The target is the transcriptional regulatory protein OmpR from Pseudomonadota, possibly a single domain of it: MRAVLRRVDDRRPLAQERPRPLIDFADWHLDVTRRELRSPDNVMIPLSAGEFDLLLVFVEHPQRILTREQLLDLARGHCHDAFDRSIDVQVSRLRRKLESDTKRPAMIRTVRNGGYLFTPSVTRR

The starting design is a minibinder of 93 residues: SNEDEELLDDADILMDLIEDTEDEEEKERHRRQFRGLLRYIAKLESAERLFKLVIKRIKKRDPKVISEHLADALKVIEEVGNPKLLEVYLKYA

Structure prediction before any mutation:
């Protein structure tokens, strides 16, 4: 759903009065409604649709190991490329925008044979 | 086109992944993805131009890794069987 993102039958009328479109992690600021990302220095960081969708999957599953299959399933419905770009390429593109040193990534870690781990805690506002 | 530039960027990313990955199983996974990208490119009307550009990007890399990336490109060209792509390879590699 929502998105999650959306689905459970939440006929509770509160959904529109309680969206929390702002997500913070490691001093970064993600606006889900506007699909915008800002760095800790408050600089707008442009994301492709696939990069945004992948980041959203990570921030919605913080501190959990997600396999490549899980990442593909969770993100596939939100992004479609003419070429079936691998999850590894998409993670690499995202890392280049988030990590200070992509050779020693701290935020999105590779777990050998297990997939990827988003290490920051996440705060919704 | 913007799509062509993205494909060339993907090629660079995959070569980076191959070079930066120490685990041989994961490295080979990235090599298969690199060859998959090249097979996709081989089906495009712009295949000759894009292969030329990929080969040029391979040759700008550290000399000790150039041969392995060229070997991957040649493997795809042989699989596809396109003599025009082979001519591009022989000219620019």
């Amino acid at each position: 759903m929502r998105a999650v993102l959306r689905r459970v039958d939440d006929r509770r009328p509160l959904a529109q009065e309680r969206p929390r479109p702002l997500i913070d992690f490691a001093d970064w600021h993600l606006d889900v409604t506007r699909r915008e990302l800002r760095s800790p220095d408050n600089v707008m960081i442009p994301l492709s649709a696939g990069e945004f969708d992948l980041l959203l999957v990570f921030v919605e599953h913080p501190q959990r190991i997600l396999t490549r299959e899980q990442l593909l399933d969770l993100a596939r419905g939100h992004c479609h490329d003419a070429f079936d770009r691998s999850i590894d390429v998409q993670v690499s593109r995202l890392r280049r925008k988030l990590e200070s040193d992509t050779k020693r990534p701290a935020m999105i870690r590779t777990v050998r044979n297990g997939g990827y781990l988003f290490t920051p805690s996440v705060t919704r506002r | 086109s913007n799509e062509d530039e993205e494909l060339l960027d993907d090629a660079d990313i995959l070569m980076d992944l191959i070079e930066d990955t120490e685990d041989e199983e994961e490295k080979e996974r990235h090599r298969r993805q690199f060859r998959g990208l090249l097979r996709y490119i081989a089906k495009l009307e712009s295949a000759e131009r894009l292969f030329k550009l990929v080969i040029k990007r391979i040759k700008k890399r550290d000399p000790k890794v150039i041969s392995e990336h060229l070997a991957d490109a040649l493997k795809v060209i042989e699989e596809v069987g396109n003599p025009k792509l082979l001519e591009v390879y022989l000219k620019y590699a």

The site combines a helical surface of OmpR, bearing D88, V89, S92, R93 and R96, with a loop carrying A82, F83, R85 and S86. The target's R68 and K103 lie nearby, so the area is rich in positive charge. Binder helix 1 presents E6 and D10 to the arginines and rests I13, L14 and L17 against the helical surface. Binder helix 2 places H30 on D88 and meets the loop through Q33, L37 and Y40.

All structures and binding outcomes here are computed predictions, with no affinity measurements behind them. Each mutant carries one substitution in the binder and is compared with the incumbent, the best design up to that point.

Y40F, in helix 2, is predicted to be tolerated. Phenylalanine lies against the target's A82 and F83 just as tyrosine does, which suggests that the hydroxyl adds little. Elsewhere, binder D20 forms a salt bridge with target K103, but there is no net gain and the starting design remains the incumbent.

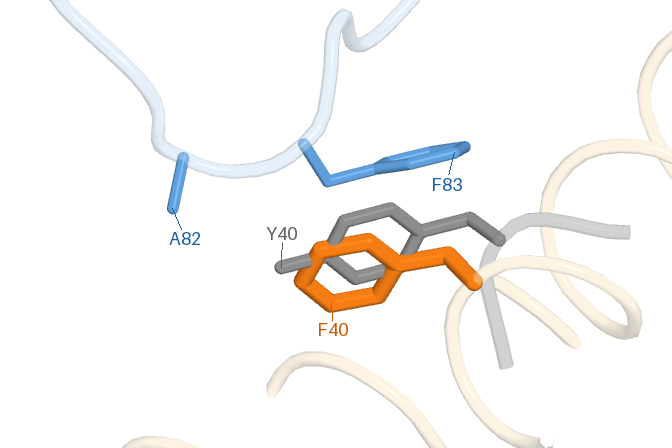
Y40F beside A82 and F83, with the old side chain in gray, the new one in orange and target residues in blue. The close-ups each come from a single predicted structure, whose polar contacts are dashed; the text goes by what most predictions agree on, which may be fewer bonds.

With L17Y, in helix 1, computed binding goes down. Leucine packs against target D88. Tyrosine keeps that contact, reaches S92 and hydrogen-bonds to the D88 backbone, while binder D10 settles against V89. The added contacts do not account for the decline, though a rigid ring may be awkward to fit here. L17 stays.

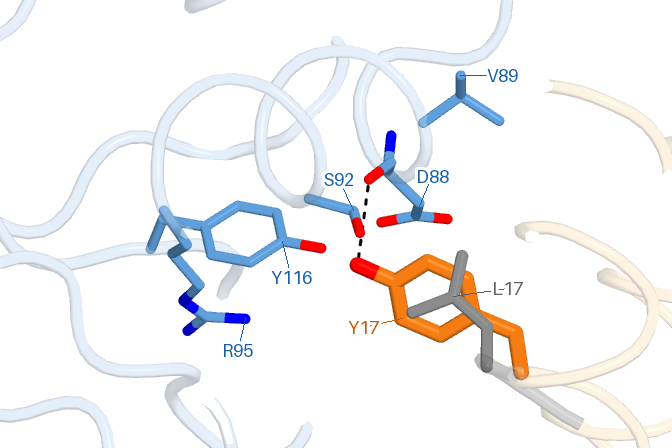
L17Y with target residues D88, V89, S92, R95 and Y116.

L17F is predicted to be severely damaging and is discarded. The mutant cannot be placed reliably on the target, so what replaces leucine's contact with D88 is unknown. Phenylalanine has nearly the bulk of tyrosine without its hydrogen bond, which may be why it fares worse still.

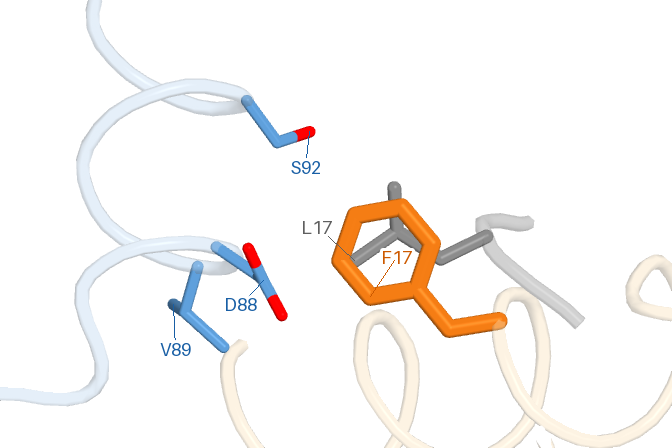
L17F with target residues D88, V89 and S92.

L14V leaves computed binding about where it was. Leucine in helix 1 packs on target V89, whereas the shorter valine only grazes it, and the salt bridge from binder D20 to K103 appears again. Either the lost packing is worth little or the new pairing offsets it. The incumbent keeps L14.

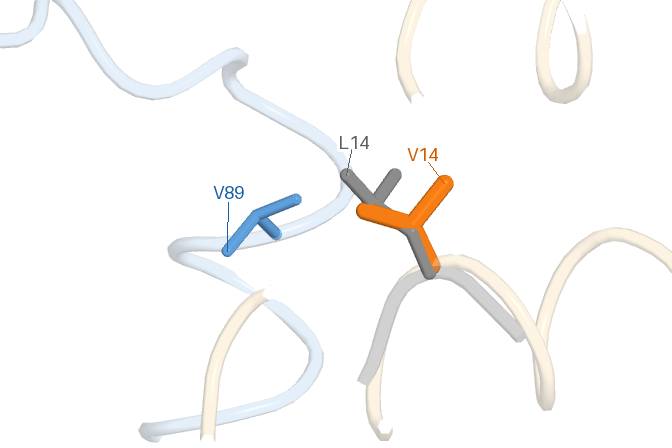
L14V next to target V89.

Y40I is predicted to be neutral and is not adopted. Unlike tyrosine, isoleucine holds no lasting contact with A82, F83 or any other target residue. Binder Q33 also loses its hydrogen bond to S86, and L37 leaves F83. That so much can go without a penalty suggests the starting design depends little on this loop, and that a ring at position 40 is optional.

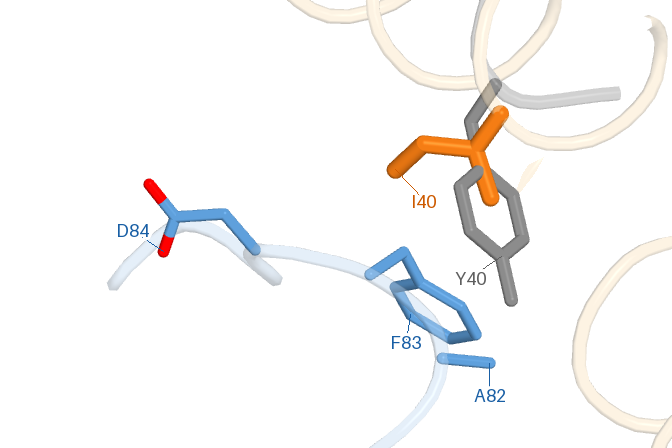
Y40I with target residues A82, F83 and D84.

For L37A, the modelled interface neither improves nor deteriorates. Cutting this helix 2 leucine back to a methyl group removes most of its contact with target F83, but binder L7 now packs against that ring. One nonpolar side chain may be standing in for another. L37 is retained.

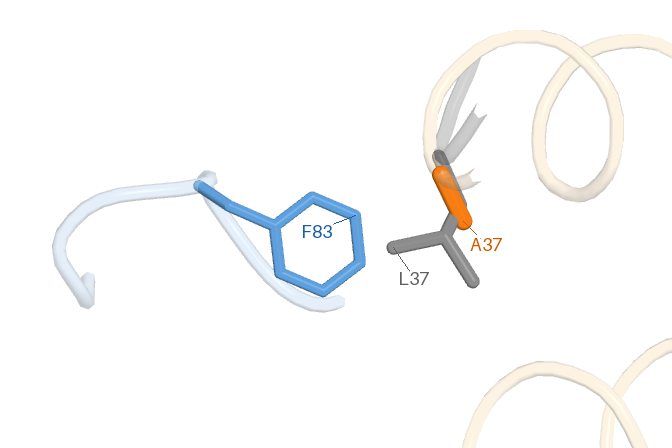
L37A next to target F83.

Q33S is about level with the incumbent by the score. Glutamine in helix 2 leans on target S86 and hydrogen-bonds to it, while serine is too short to do more than brush it. Binder D9 meanwhile gains a salt bridge with R93, which could mask a loss. Q33 stays.

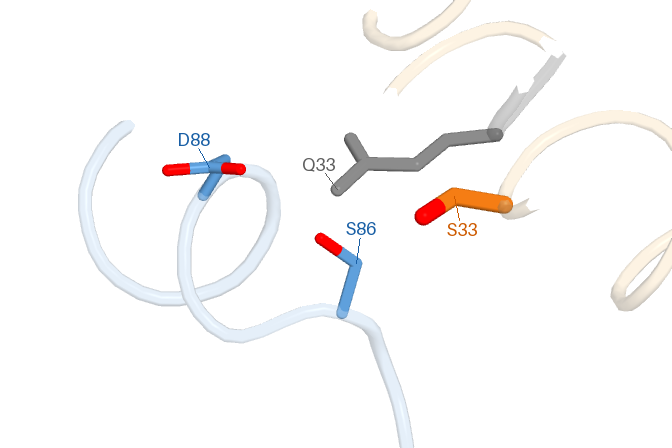
Q33S with target residues S86 and D88.

L17H is predicted to diminish binding sharply. In place of leucine's defined packing on D88, there is again no trustworthy arrangement of the complex to inspect. Histidine is the third ring to do worse than leucine here, so the position probably suits a flexible aliphatic side chain better than a flat one, polar or not. L17 is kept.

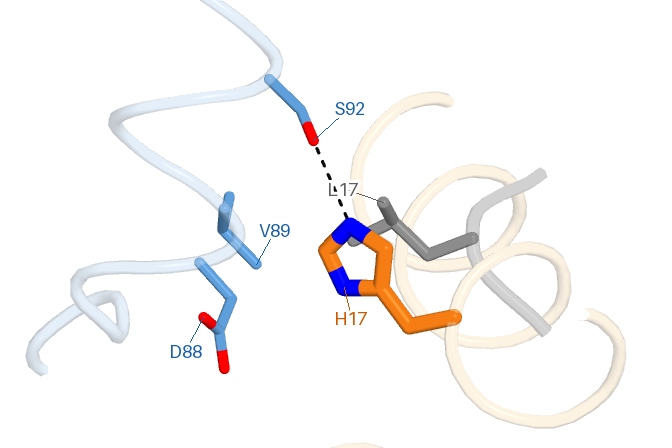
L17H with target residues D88, V89 and S92.

The modelled interface deteriorates with D10I. Aspartate in helix 1 lies against target R85 and forms salt bridges with R85 and R93. Isoleucine exchanges these for packing on V89 and R93, and binder E6 loses its backbone hydrogen bond with R93. A new salt bridge from D9 to R93 does not make up the difference. A carboxylate appears to suit the space between these arginines better than a hydrocarbon, and D10 stays.

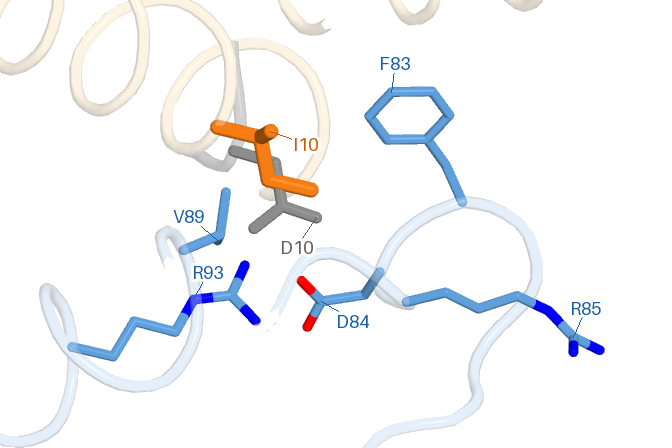
D10I with target residues F83, D84, R85, V89 and R93.

D9E is predicted to boost binding. Aspartate at this helix 1 position makes only a glancing contact with target R93. Glutamate, longer by one methylene, forms salt bridges with R93 and R96 and packs along R96. Since the charge is unchanged, the likely benefit is reach. This mutant becomes the incumbent.

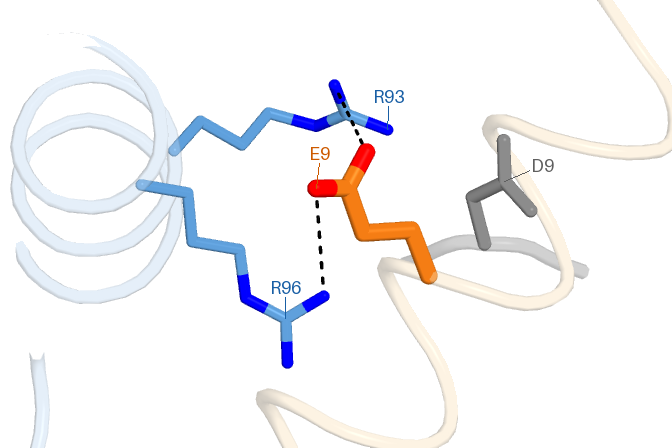
D9E with target residues R93 and R96.

Q33S, now on the D9E background, makes no appreciable difference to computed binding. In this incumbent, glutamine only skims F83, D84 and S86, so there is little to give up when serine merely brushes S86. Binder E9 loses its salt bridge with R96 and I13 its packing on S92, at no evident cost. The substitution is not carried forward.

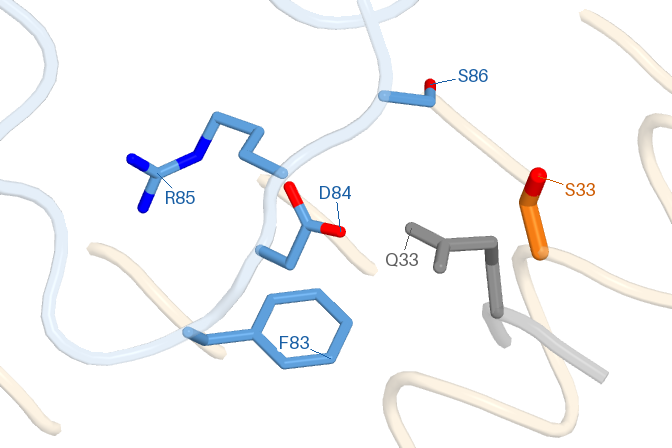
Q33S on the D9E background, with target residues F83, D84, R85 and S86.

E6K, in helix 1, is inferior by the score. Lysine preserves glutamate's packing and backbone hydrogen bond with target R93, but the salt bridge with R85 is gone. The E9–R96 and I13–S92 contacts also lapse, though the previous mutant lost those without penalty. The likelier cause is therefore the charge reversal, which sets a cation among arginines. E6 is retained.

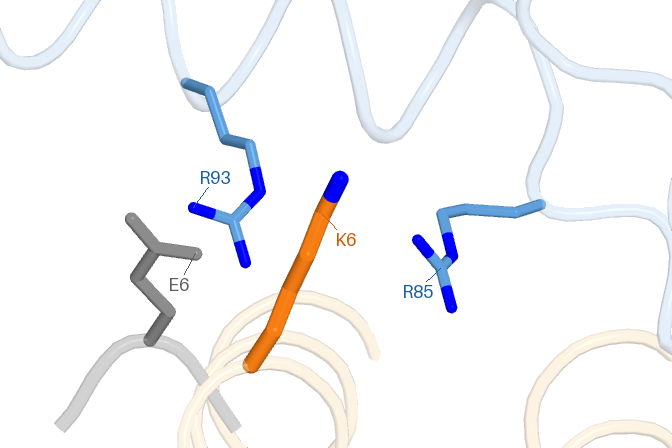
E6K with target residues R85 and R93.

L7Y is predicted to be tolerated, without any gain. Leucine in helix 1 is only marginally in touch with target R93, and tyrosine is just as marginal against F83. Neither engages the target firmly in this design, which fits the unchanged outcome. L7 stays.

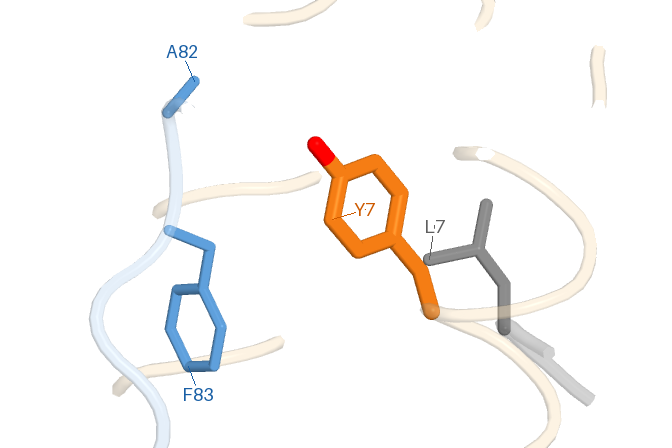
L7Y with target residues A82 and F83.

Computed binding goes down steeply with E9H. Glutamate's salt bridges with R93 and R96, and its packing on R96, give way to faint contact with those arginines. Histidine is mostly uncharged and cannot replace a carboxylate. Together with D9E, this suggests that position 9 needs both negative charge and length. The incumbent keeps E9.

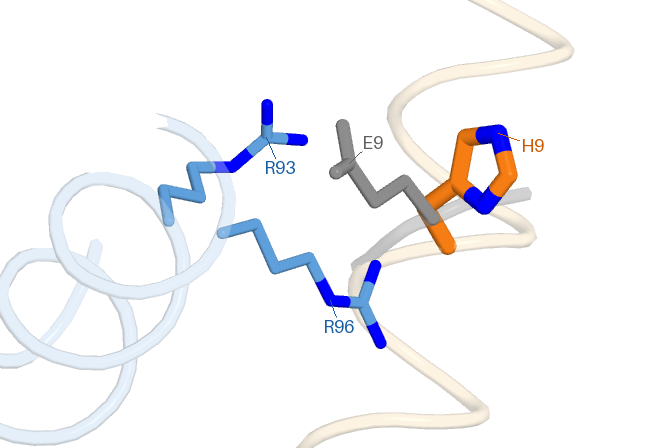
E9H with target residues R93 and R96.

I13V is predicted to be highly damaging. Isoleucine in helix 1 nestles among target V89, S92, R93 and R96, whereas valine retains V89 and R96 but lets go of S92 and R93. So large an effect from one methylene suggests a close fit at the centre of the interface, where the arginine stems supply nonpolar surface. I13 stays.

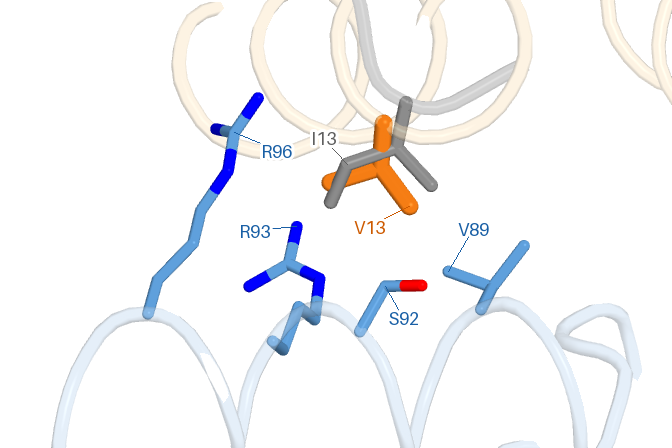
I13V with target residues V89, S92, R93 and R96.

G36N, in helix 2, is predicted to be advantageous. Glycine and asparagine both sit at the very edge of contact with target F83, so the contacts do not explain the gain. Replacing a flexible glycine might steady the helix, but that is conjecture. The new incumbent carries D9E and G36N.

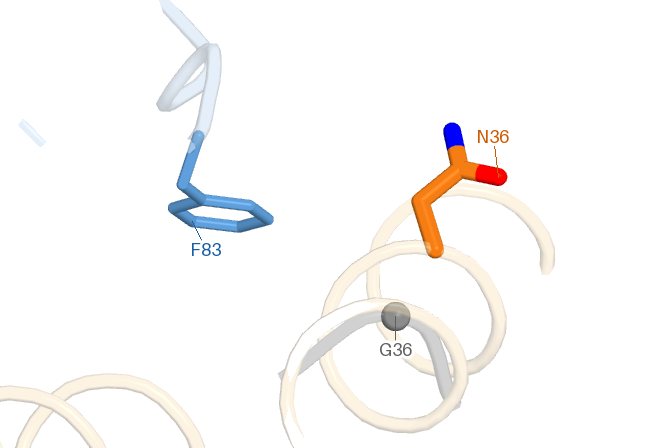
G36N next to target F83.

The modelled interface improves with H30Y. Histidine and tyrosine at this helix 2 position both pack against target D88, and in the mutant binder L7 also packs on F83. The larger ring may cover D88 better or subtly change how the helices sit. H30Y joins D9E and G36N in the incumbent.

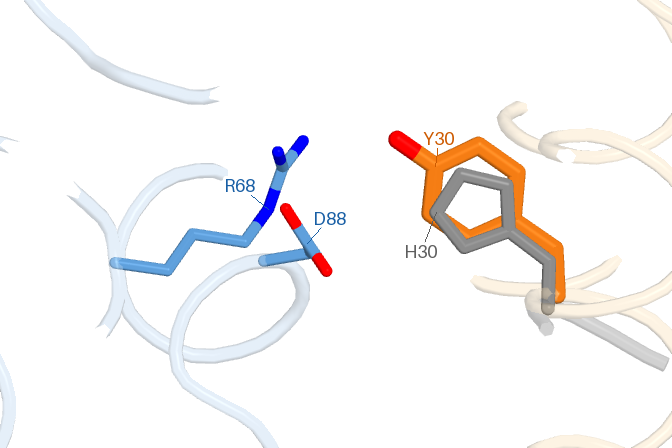
H30Y with target residues R68 and D88.

On this background, Q33S is predicted to diminish binding. Glutamine is once more hydrogen-bonded to target S86, which serine scarcely reaches, and binder I13 loses its packing on S92. Earlier, the same substitution either came with a new salt bridge or had no hydrogen bond to break. Here the bond goes with nothing in return, which may explain the difference. Q33 is kept.

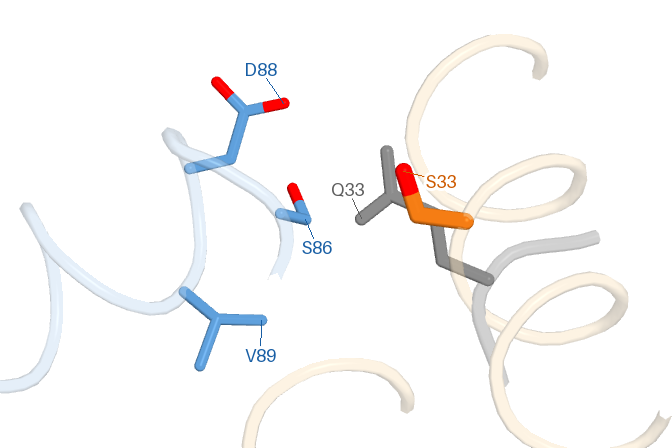
Q33S on the background containing H30Y, with target residues S86, D88 and V89.

L37I lowers computed binding. Isoleucine packs on target F83 as leucine does, but binder E9 loses its salt bridge with R96 and L17 comes off D88, while D10 gains packing on V89. Since alanine was tolerated in the starting design, the trouble may be a branch close to the backbone that shifts the fit, rather than insufficient contact with F83. L37 stays.

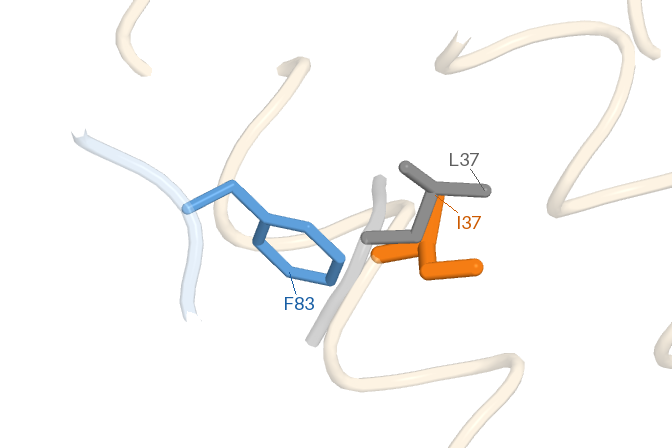
L37I next to target F83.

The best design overall combines D9E, H30Y and G36N. It is far superior to the start by the score, and its interface is predicted with confidence: SNEDEELLEDADILMDLIEDTEDEEEKERYRRQFRNLLRYIAKLESAERLFKLVIKRIKKRDPKVISEHLADALKVIEEVGNPKLLEVYLKYA

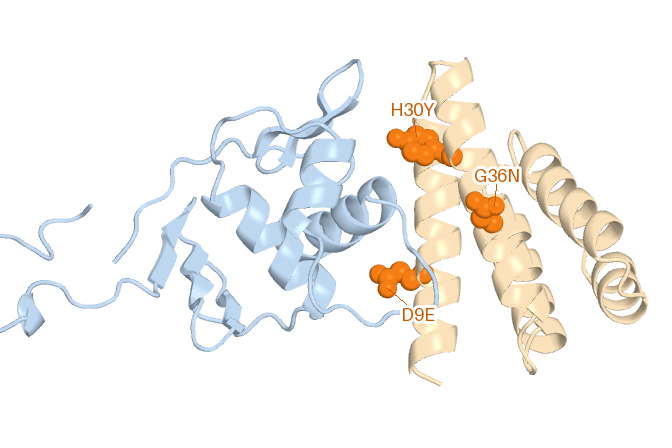
The whole final complex, with the target in pale blue, the binder in pale orange and side chains that differ from the start as orange spheres.

The predictions favor a binder whose first helix answers OmpR's arginines with acids. E6 pairs with R85, D10 with R85 and R93, and E9, better long than short, with R93 and R96. In the final model, binder D16 and D20 extend this pattern to R96 and K103, although neither was varied. Alongside the acids, the predictions favor aliphatic packing, with a full-sized isoleucine at 13 among V89, S92, R93 and R96, and leucine at 17 against D88.

On the second helix, the favored residues are tyrosine at 30 against D88, glutamine at 33 to reach S86, leucine at 37 against F83 and, for unclear reasons, asparagine at 36. Positions 7, 14 and 40 accepted the substitutions tried and look less demanding. The changes to avoid, on these predictions, are replacing the acids at 6, 9 or 10 with neutral or positive residues, shortening 13, placing a ring at 17 and putting isoleucine at 37.